Designing a nanobody against a gammaproteobacterial 7TM-DISM receptor extracellular domain-containing protein

The site on this 7TM-DISM domain protein mixes hydrophobic side chains with charged ones and exposed backbone. A binder has to cover the greasy parts without leaving buried polar groups short of partners. All structures and outcomes here are model predictions rather than experimental measurements.

Target: MPLLISLLLLMLSLGTQAEEIPDNEVLTLDDPIPGSLYLEFTDADDLLPKIGDFKIISSLFMSNQLGERWATMTILNQSSSQRLLDRKYIVALFADGEKRHPVDIEHTFYGKEQITLIINFGKSKFPILRTEVRN

Starting nanobody: QVQLVESGGGMVQPGGSLRLSCAASGFTFSENYMSWVRRAPGKGPEWVSVISSSGGSASYADSVEGRFTISRDNAKNTLYLQMNSLKPEDTALYYCARYDLSSYTDLRIYWGQGTQVTVSS

The two are predicted to dock like this:
């Protein structure tokens, strides 16, 4: 009897610990783009410091049942100075040719800092194929 | 060197069906997202459907969802579009499209010659 009571209390505490995210908001990985998932800008323009203050090291594309298109992006500030990254500097290219800025993003990077961000690009019937930094 | 050859178009009455094919060569087909794009007379391009490299996921424009099915056979380097319940507004030139996402700053899209689909009574 005490073992059954302890198991029941564990099940009750697990069921009441946290509010669940609705299923249609849960992000799942999109199918990967082979050969390019994490190294979008490996060699080209690495040595252009003035125009390329921000560099995308990798992107991982995700979506949910609401049709929201998200990306996990690892971004490097190549400048030695502090730099503000806001939505106008990031663009996602969608499979239907549409280009979009993030819905909302603002993040300050220290000089030479590398940060991974989770970025919302809004709803689309078509997946993100590429992300870019625009100056 | 990249070649995309569409086929399977034709004339069909409303409510009919057609199956389009696209034979691909000159690139590693199984590593590329592919799409069907159509252009109706006097209109710009409309992305109809997109399929992932493996074929594991597909997306459709609202105008065709539930009626069209994109698929691929990576062993035969062939992309397909099954079109059911066709309507006059589906009349268009249909193109197979390949995205070149290798290492460059601009997206390049390679197109076939297109295959005509005409839906009329």
């Amino acid at each position: 009897m005490p073992l059954l009571i302890s198991l029941l209390l564990l099940m009750l505490s697990l069921g009441t610990q946290a509010e669940e995210i609705p299923d249609n908001e849960v992000l799942t990985l999109d199918d990967p783009i082979p050969g390019s998932l994490y190294l979008e800008f490996t060699d080209a323009d690495d040595l252009l410091p003035k125009i390329g203050d921000f560099k995308i090291i990798s992107s991982l594309f995700m979506s949910n049942q609401l049709g929201e298109r998200w990306a996990t992006m690892t971004i490097l500030n190549q400048s030695s100075s502090q730099r503000l990254l806001d939505r106008k500097y990031i663009v996602a290219l969608f499979a239907d040719g549409e280009k979009r800025h993030p819905v909302d993003i603002e993040h300050t990077f220290y000089g030479k800092e590398q940060i991974t961000l989770i970025i919302n690009f809004g709803k689309s019937k078509f997946p993100i194929l590429r992300t870019e930094v625009r100056n | 060197q990249v070649q995309l050859v569409e086929s399977g178009g034709g004339m069909v009455q409303p409510g009919g069906s057609l199956r389009l094919s696209c034979a691909a060569s000159g690139f590693t087909f199984s590593e590329n997202y592919m799409s069907w794009v159509r252009r109706a007379p006097g209109k710009g391009p409309e992305w109809v459907s997109v399929i992932s490299s493996s074929g594991g996921s597909a997306s459709y424009a609202d105008s065709v969802e539930g009626r069209f099915t994109i698929s691929r056979d990576n062993a035969k380097n062939t992309l397909y579009l099954q079109m059911n319940s066709l309507k006059p507004e589906d009349t268009a030139l249909y193109y197979c499209a390949r995205y070149d996402l290798s290492s460059y700053t601009d997206l390049r899209i390679y197109w076939g010659q297109g295959t005509q689909v005409t839906v009329s009574s």

Numbering runs sequentially along each chain, not by an antibody scheme. At the start, the nanobody's framework residue Trp47 hydrogen-bonds to the backbone of target Ala95, while its Asp62 and Glu65 form salt bridges with target Lys125. CDR3 lies against target Leu93, Ala95, Leu129 and Arg130. Every mutation is in the nanobody and is made on the best design so far.

1. Ser52Arg and Ser57Arg replace two CDR2 serines that have no steady contact with the target. The variant ranks far worse, and the model cannot place it with confidence. No lost contact explains this, though two long cationic side chains may be hard to accommodate here.

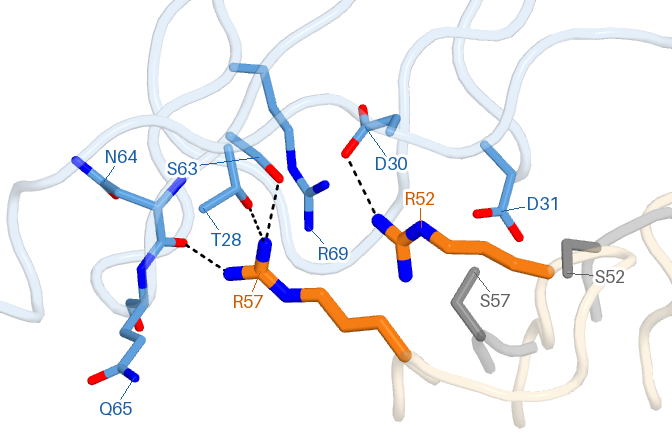
Ser52Arg and Ser57Arg, with old side chains gray and new ones orange, near target Asp30, Asp31 and Arg69 in blue. In every panel, a dashed line is a polar contact in that particular model; a bond that most other predictions lack is treated as absent in the text.

2. Ser53Pro changes a CDR2 residue with no steady contact, and Leu107Tyr a CDR3 residue resting on target Leu93. Predicted binding is improved, and both mutations are kept. Pro53 meets target Ile33 and Pro34, while Tyr107 still covers Leu93 and adds hydrogen bonds to the backbone of target Phe94 and Gly97. Either the extra packing or the new polar bonds could account for the gain.

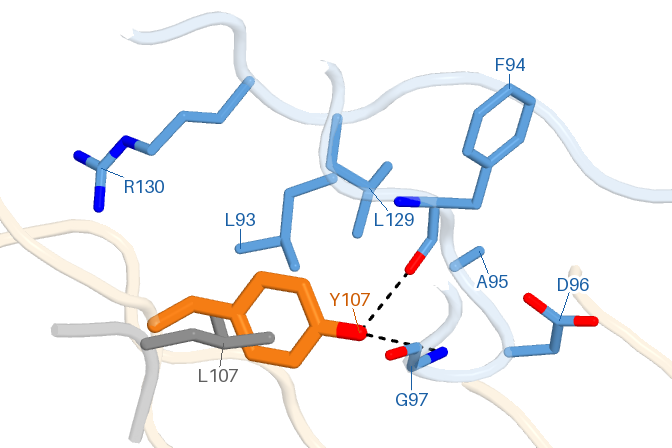
Leu107Tyr beside target Leu93, Phe94 and Gly97.

3. Val50Tyr enlarges a CDR2 residue nestled against target Ala95, Phe126 and Pro127. Leu101Asp puts a charge in CDR3, where leucine touches target Arg130 and bonds to it through the main chain. The variant ranks worse. It docks differently, with Tyr50 on target Asp96 and Phe126 and Asp101 only grazing Lys125. No salt bridge to Arg130 appears, and the ring may be too large for the valine's place.

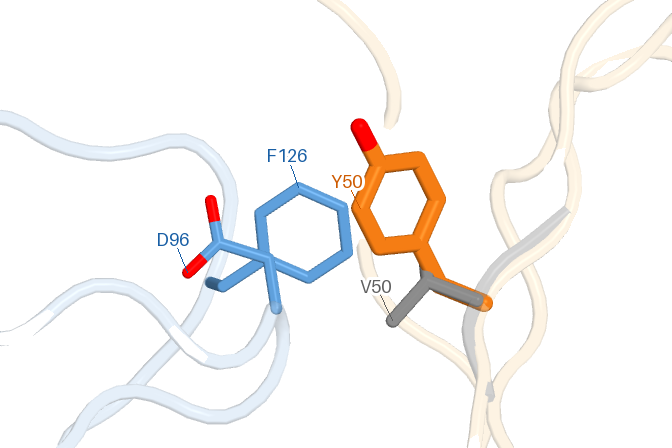
Val50Tyr with target Asp96 and Phe126, the earlier binder superposed on the variant's pose.

4. Tyr33Trp alters a CDR1 residue that contacts target Ile33, Pro127 and Leu129 and bonds to the Asp31 backbone. Ser52Asn replaces a serine that by now also bonds to target Asp31. The pair is predicted to be helpful and is carried forward. Trp33 spans target Asp30, Asp31, Pro127 and Leu129, and Asn52 bonds to the Asp30 backbone. The broader ring, the longer polar side chain or both apparently outweigh the contacts lost between binder Pro53, Ser54 and Leu101 and target Pro34, Asp31 and Arg130, respectively, although Leu101 keeps its main-chain bond.

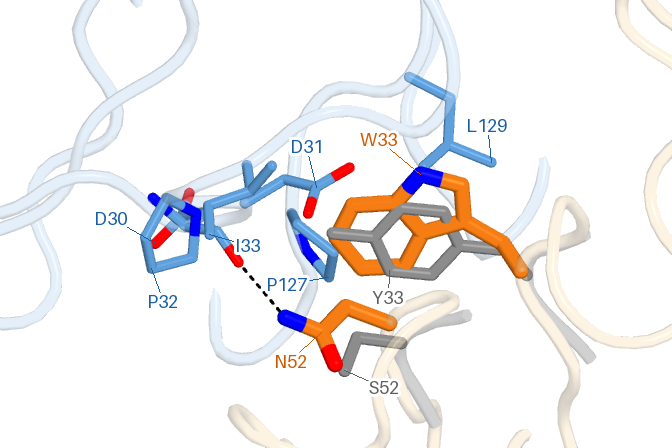
Tyr33Trp and Ser52Asn near target Asp30, Asp31, Pro127 and Leu129.

5. Tyr99Lys and Leu101His both fall in CDR3. Tyr99 lies on target Ala95 and Leu129 and bonds to the Ala95 backbone, while the Leu101 main chain holds Arg130. By the model, this variant is far less likely to bind, and no reliable pose emerges. Lysine plausibly brings an unpaired charge onto a hydrophobic patch, but the histidine may share the blame.

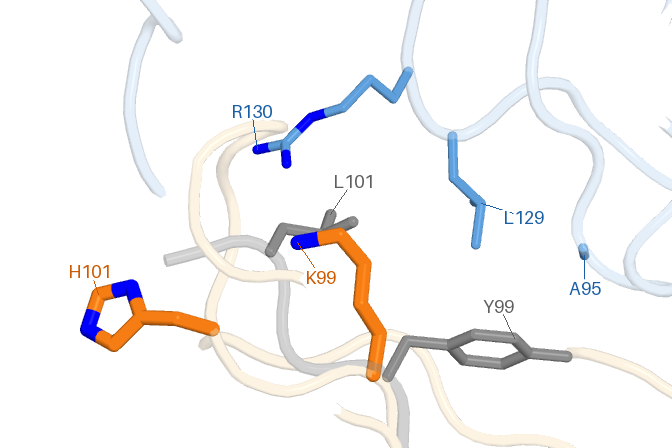
Tyr99Lys and Leu101His overlaid on the earlier pose, with target Ala95, Leu129 and Arg130.

6. Leu101Phe and Ser103Thr change two CDR3 residues whose main chains bond to target Arg130. Predicted binding is sharply reduced, and the placement becomes uncertain. Both new residues retain the necessary backbone groups, so the added bulk or branching may be disturbing the loop's shape.

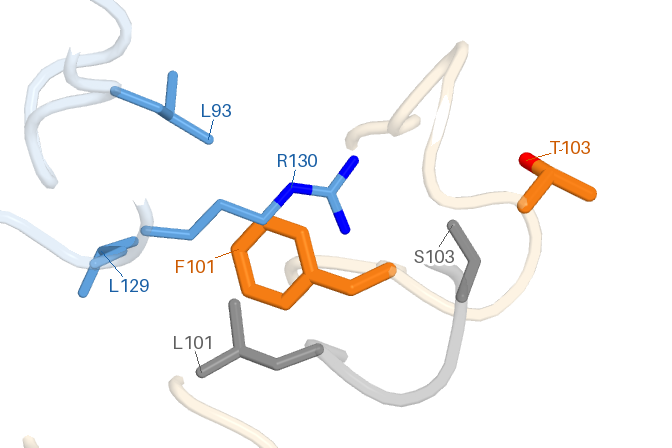
Leu101Phe and Ser103Thr near target Leu93, Leu129 and Arg130.

7. Trp33Arg replaces the ring covering target Asp30, Asp31, Pro127 and Leu129, and Val50Phe the valine against Ala95, Phe126 and Pro127. The variant ranks far worse, with no dependable docking. Arginine could in principle pair with the aspartates but is probably a poor cover for the hydrophobic residues, and phenylalanine may crowd its neighbors.

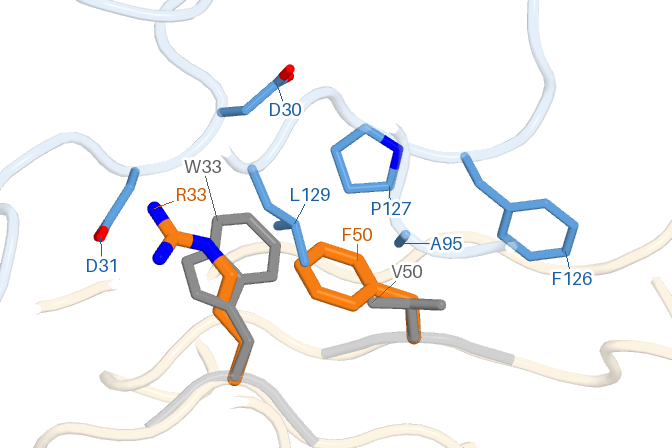
Trp33Arg and Val50Phe overlaid on the earlier pose, with target Asp30, Asp31, Phe126 and Leu129.

8. Tyr99His shortens the aromatic residue on target Ala95 and Leu129, and Thr105Leu changes a CDR3 residue whose backbone bonds to target Arg130. Together they are predicted to be very harmful. His99 keeps only Leu129, Leu105 scarcely reaches Arg130, and binder Trp33 and Asn52 let go of target Asp30. The hydrogen bond from binder Trp47 also shifts from target Ala95 to Asp96, suggesting that the interface slips when these anchors go.

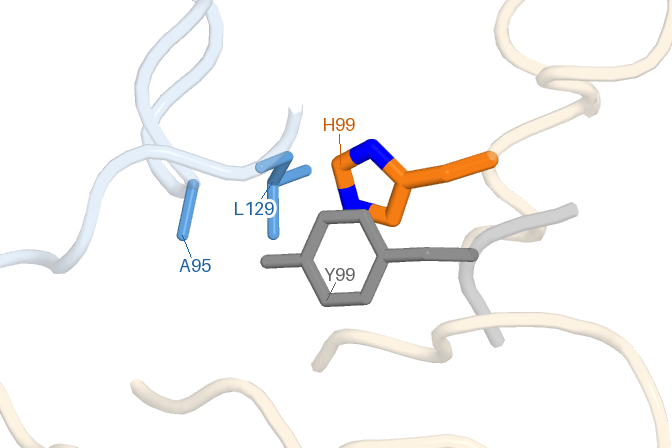
Tyr99His beside target Ala95 and Leu129.

9. Leu101Ile moves the side-chain branch in a residue bonded to target Arg130. Asp106Ile replaces a CDR3 aspartate that touches target Leu93, forms a salt bridge with Lys99 and bonds through its backbone to Arg130 and Glu132. Predicted binding is greatly reduced, and the model finds no convincing complex. Removing the partner of Lys99 is a likely cause, though not one tested alone.

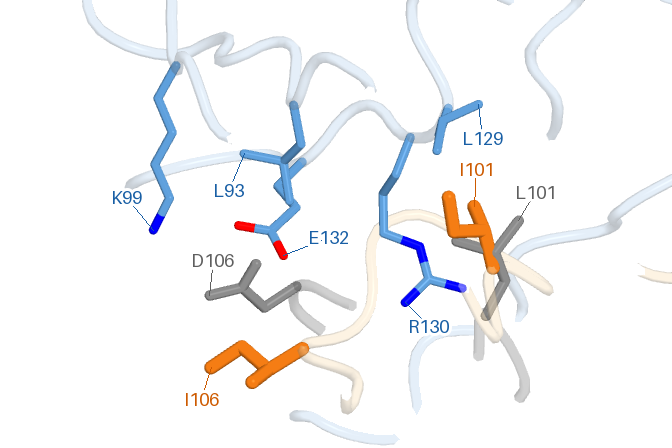
Asp106Ile and Leu101Ile overlaid on the earlier pose, with target Lys99, Arg130 and Glu132.

10. Val50Gly removes the side chain facing target Ala95, Phe126 and Pro127, while Tyr104Trp enlarges a CDR3 ring resting on target Ala44. This variant ranks far worse and cannot be positioned reliably. Glycine probably leaves a cavity, and the indole may also fit poorly.

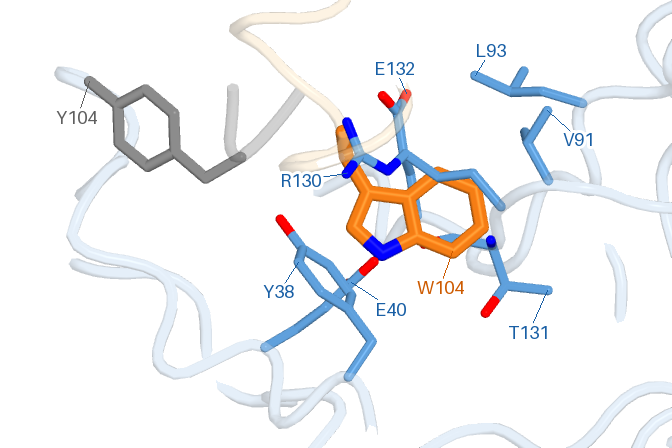
Tyr104Trp overlaid on the earlier pose, with target Tyr38, Glu40 and Arg130.

11. Val50Met lengthens that same valine, and Leu101Trp enlarges the leucine whose backbone holds target Arg130. The model rates binding as much less likely and settles on no clear pose. Both replacements are hydrophobic, which suggests that shape matters at one or both positions.

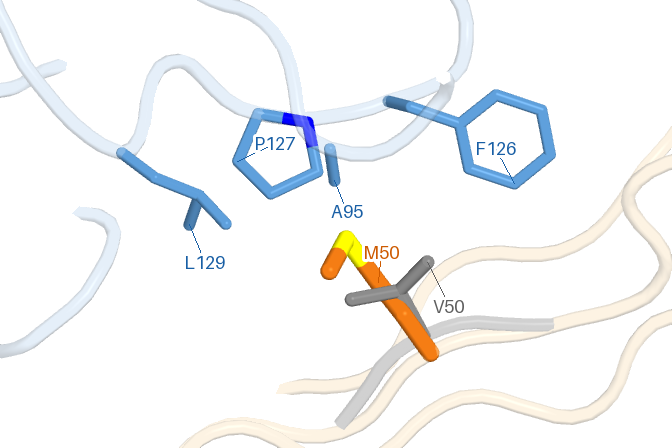
Val50Met overlaid on the earlier pose, with target Ala95, Phe126 and Pro127.

12. Thr105Ser trims a residue bonded to target Arg130. Tyr107Leu restores the original leucine where tyrosine covers target Leu93 and Phe94 and bonds to the Phe94 and Gly97 backbone. Predicted binding is reduced. Both new residues merely brush the target, and binder Asp106 loses its hold on Leu93, Lys99 and Glu132. The tyrosine may therefore steady the neighboring loop as well.

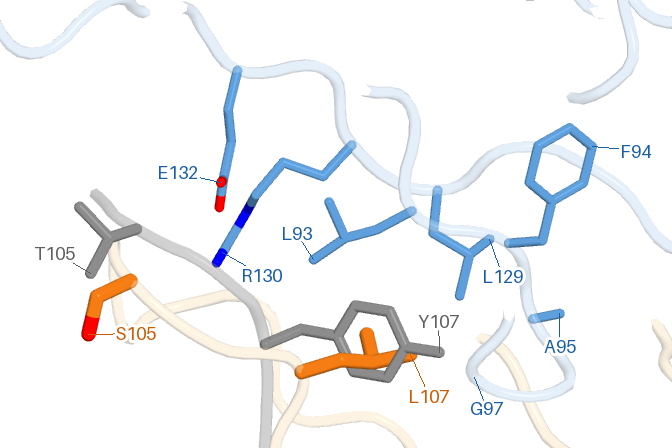
Tyr107Leu and Thr105Ser near target Leu93, Phe94, Gly97 and Arg130.

13. Asn52His replaces the asparagine bonded to the backbone of target Asp30, and Tyr104Asn the ring on target Ala44. The variant ranks worse. His52 finds no steady partner, Asn104 only skims Arg130, and binder Trp33 comes away from target Asp30 and Asp31, as Asp106 does from Leu93. Histidine may not reproduce the amide's geometry, and the lost ring could matter too.

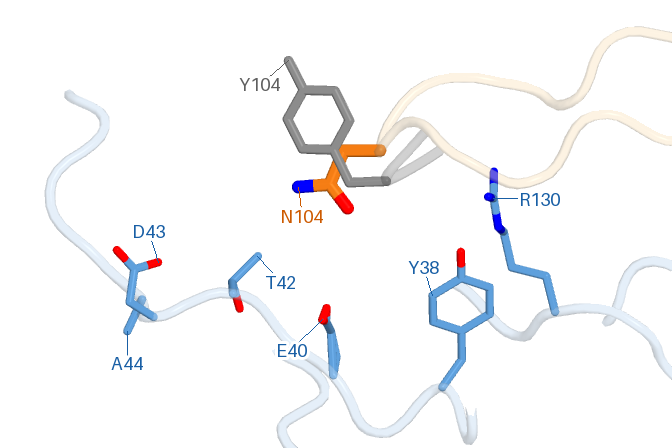
Tyr104Asn near target Tyr38, Ala44 and Arg130.

14. Ser103Gly and Thr105Ser shrink two CDR3 residues that bond to target Arg130 through their backbones. Predicted binding is improved, making this the best design so far. Both bonds persist, and binder Tyr107 now also reaches target Leu129, perhaps because smaller residues let the loop settle. Since Thr105Ser is compatible with a gain here, Tyr107Leu looks the likelier culprit in variant 12.

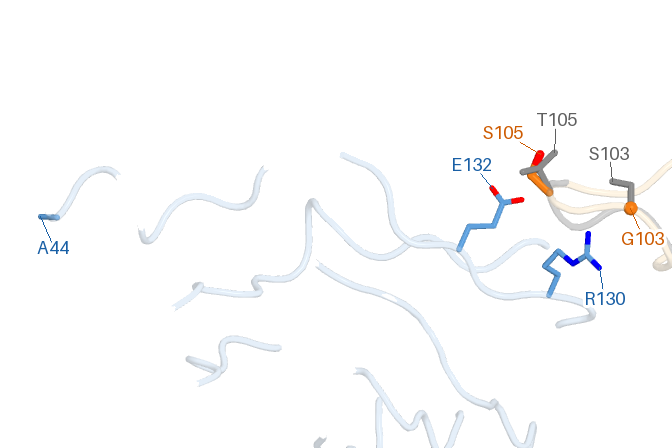
Ser103Gly and Thr105Ser with target Ala44, Arg130 and Glu132.

15. Ser59Leu changes a CDR2 serine that bonds to the backbone of target Lys125 and touches Phe126. Tyr107Phe takes the hydroxyl from the tyrosine bonded to target Phe94 and Gly97. The pair is predicted to be very harmful, leaving no trustworthy pose. Each mutation removes a hydroxyl, probably stranding target backbone groups, but their separate costs are unknown.

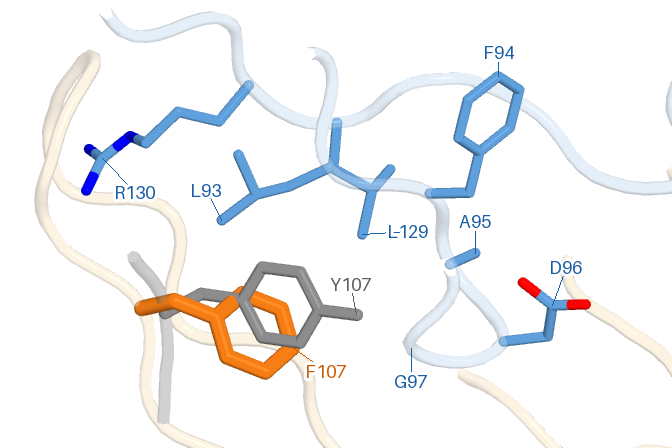
Tyr107Phe overlaid on the earlier pose, with target Leu93, Phe94 and Gly97.

The best design overall is variant 14, carrying Tyr33Trp, Ser52Asn, Ser53Pro, Ser103Gly, Thr105Ser and Leu107Tyr. It ranks far better than the start, and its interface is predicted with confidence, although Asn52 and Pro53 show no steady contacts in the final complex.

Final nanobody: QVQLVESGGGMVQPGGSLRLSCAASGFTFSENWMSWVRRAPGKGPEWVSVINPSGGSASYADSVEGRFTISRDNAKNTLYLQMNSLKPEDTALYYCARYDLSGYSDYRIYWGQGTQVTVSS

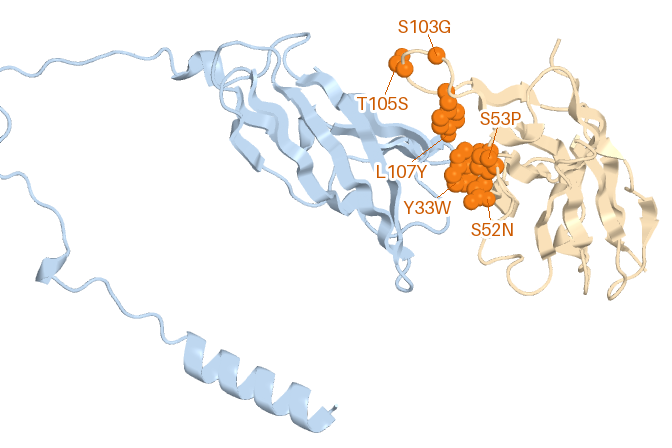
The final complex, with the target pale blue, the nanobody pale orange and side chains that differ from the start as orange spheres.

The predictions favor a binder that covers this target's hydrophobic patches while satisfying the backbone beside them. Tyrosines at 99 and 107 do both jobs, around target Ala95 and around Leu93, Phe94 and Gly97, respectively. Binder Trp33 covers target Pro127 and Leu129, while Trp47, a compact Val50 and a small polar Ser59 gather around target Phe126. Acidic binder residues meet the target's lysines, with Asp62 and Glu65 at Lys125 and Asp106 at Lys99. The CDR3 main chain holds target Arg130, and fares best with leucine at 101, glycine at 103 and serine at 105.

The predictions disfavor resizing Val50, replacing Leu101 or Tyr104, putting positive charge at 33, 52, 57 or 99, and removing the hydroxyls at 59 and 107 or the carboxylate at 106. Because the mutations all come in pairs, each of these single-position preferences remains an inference.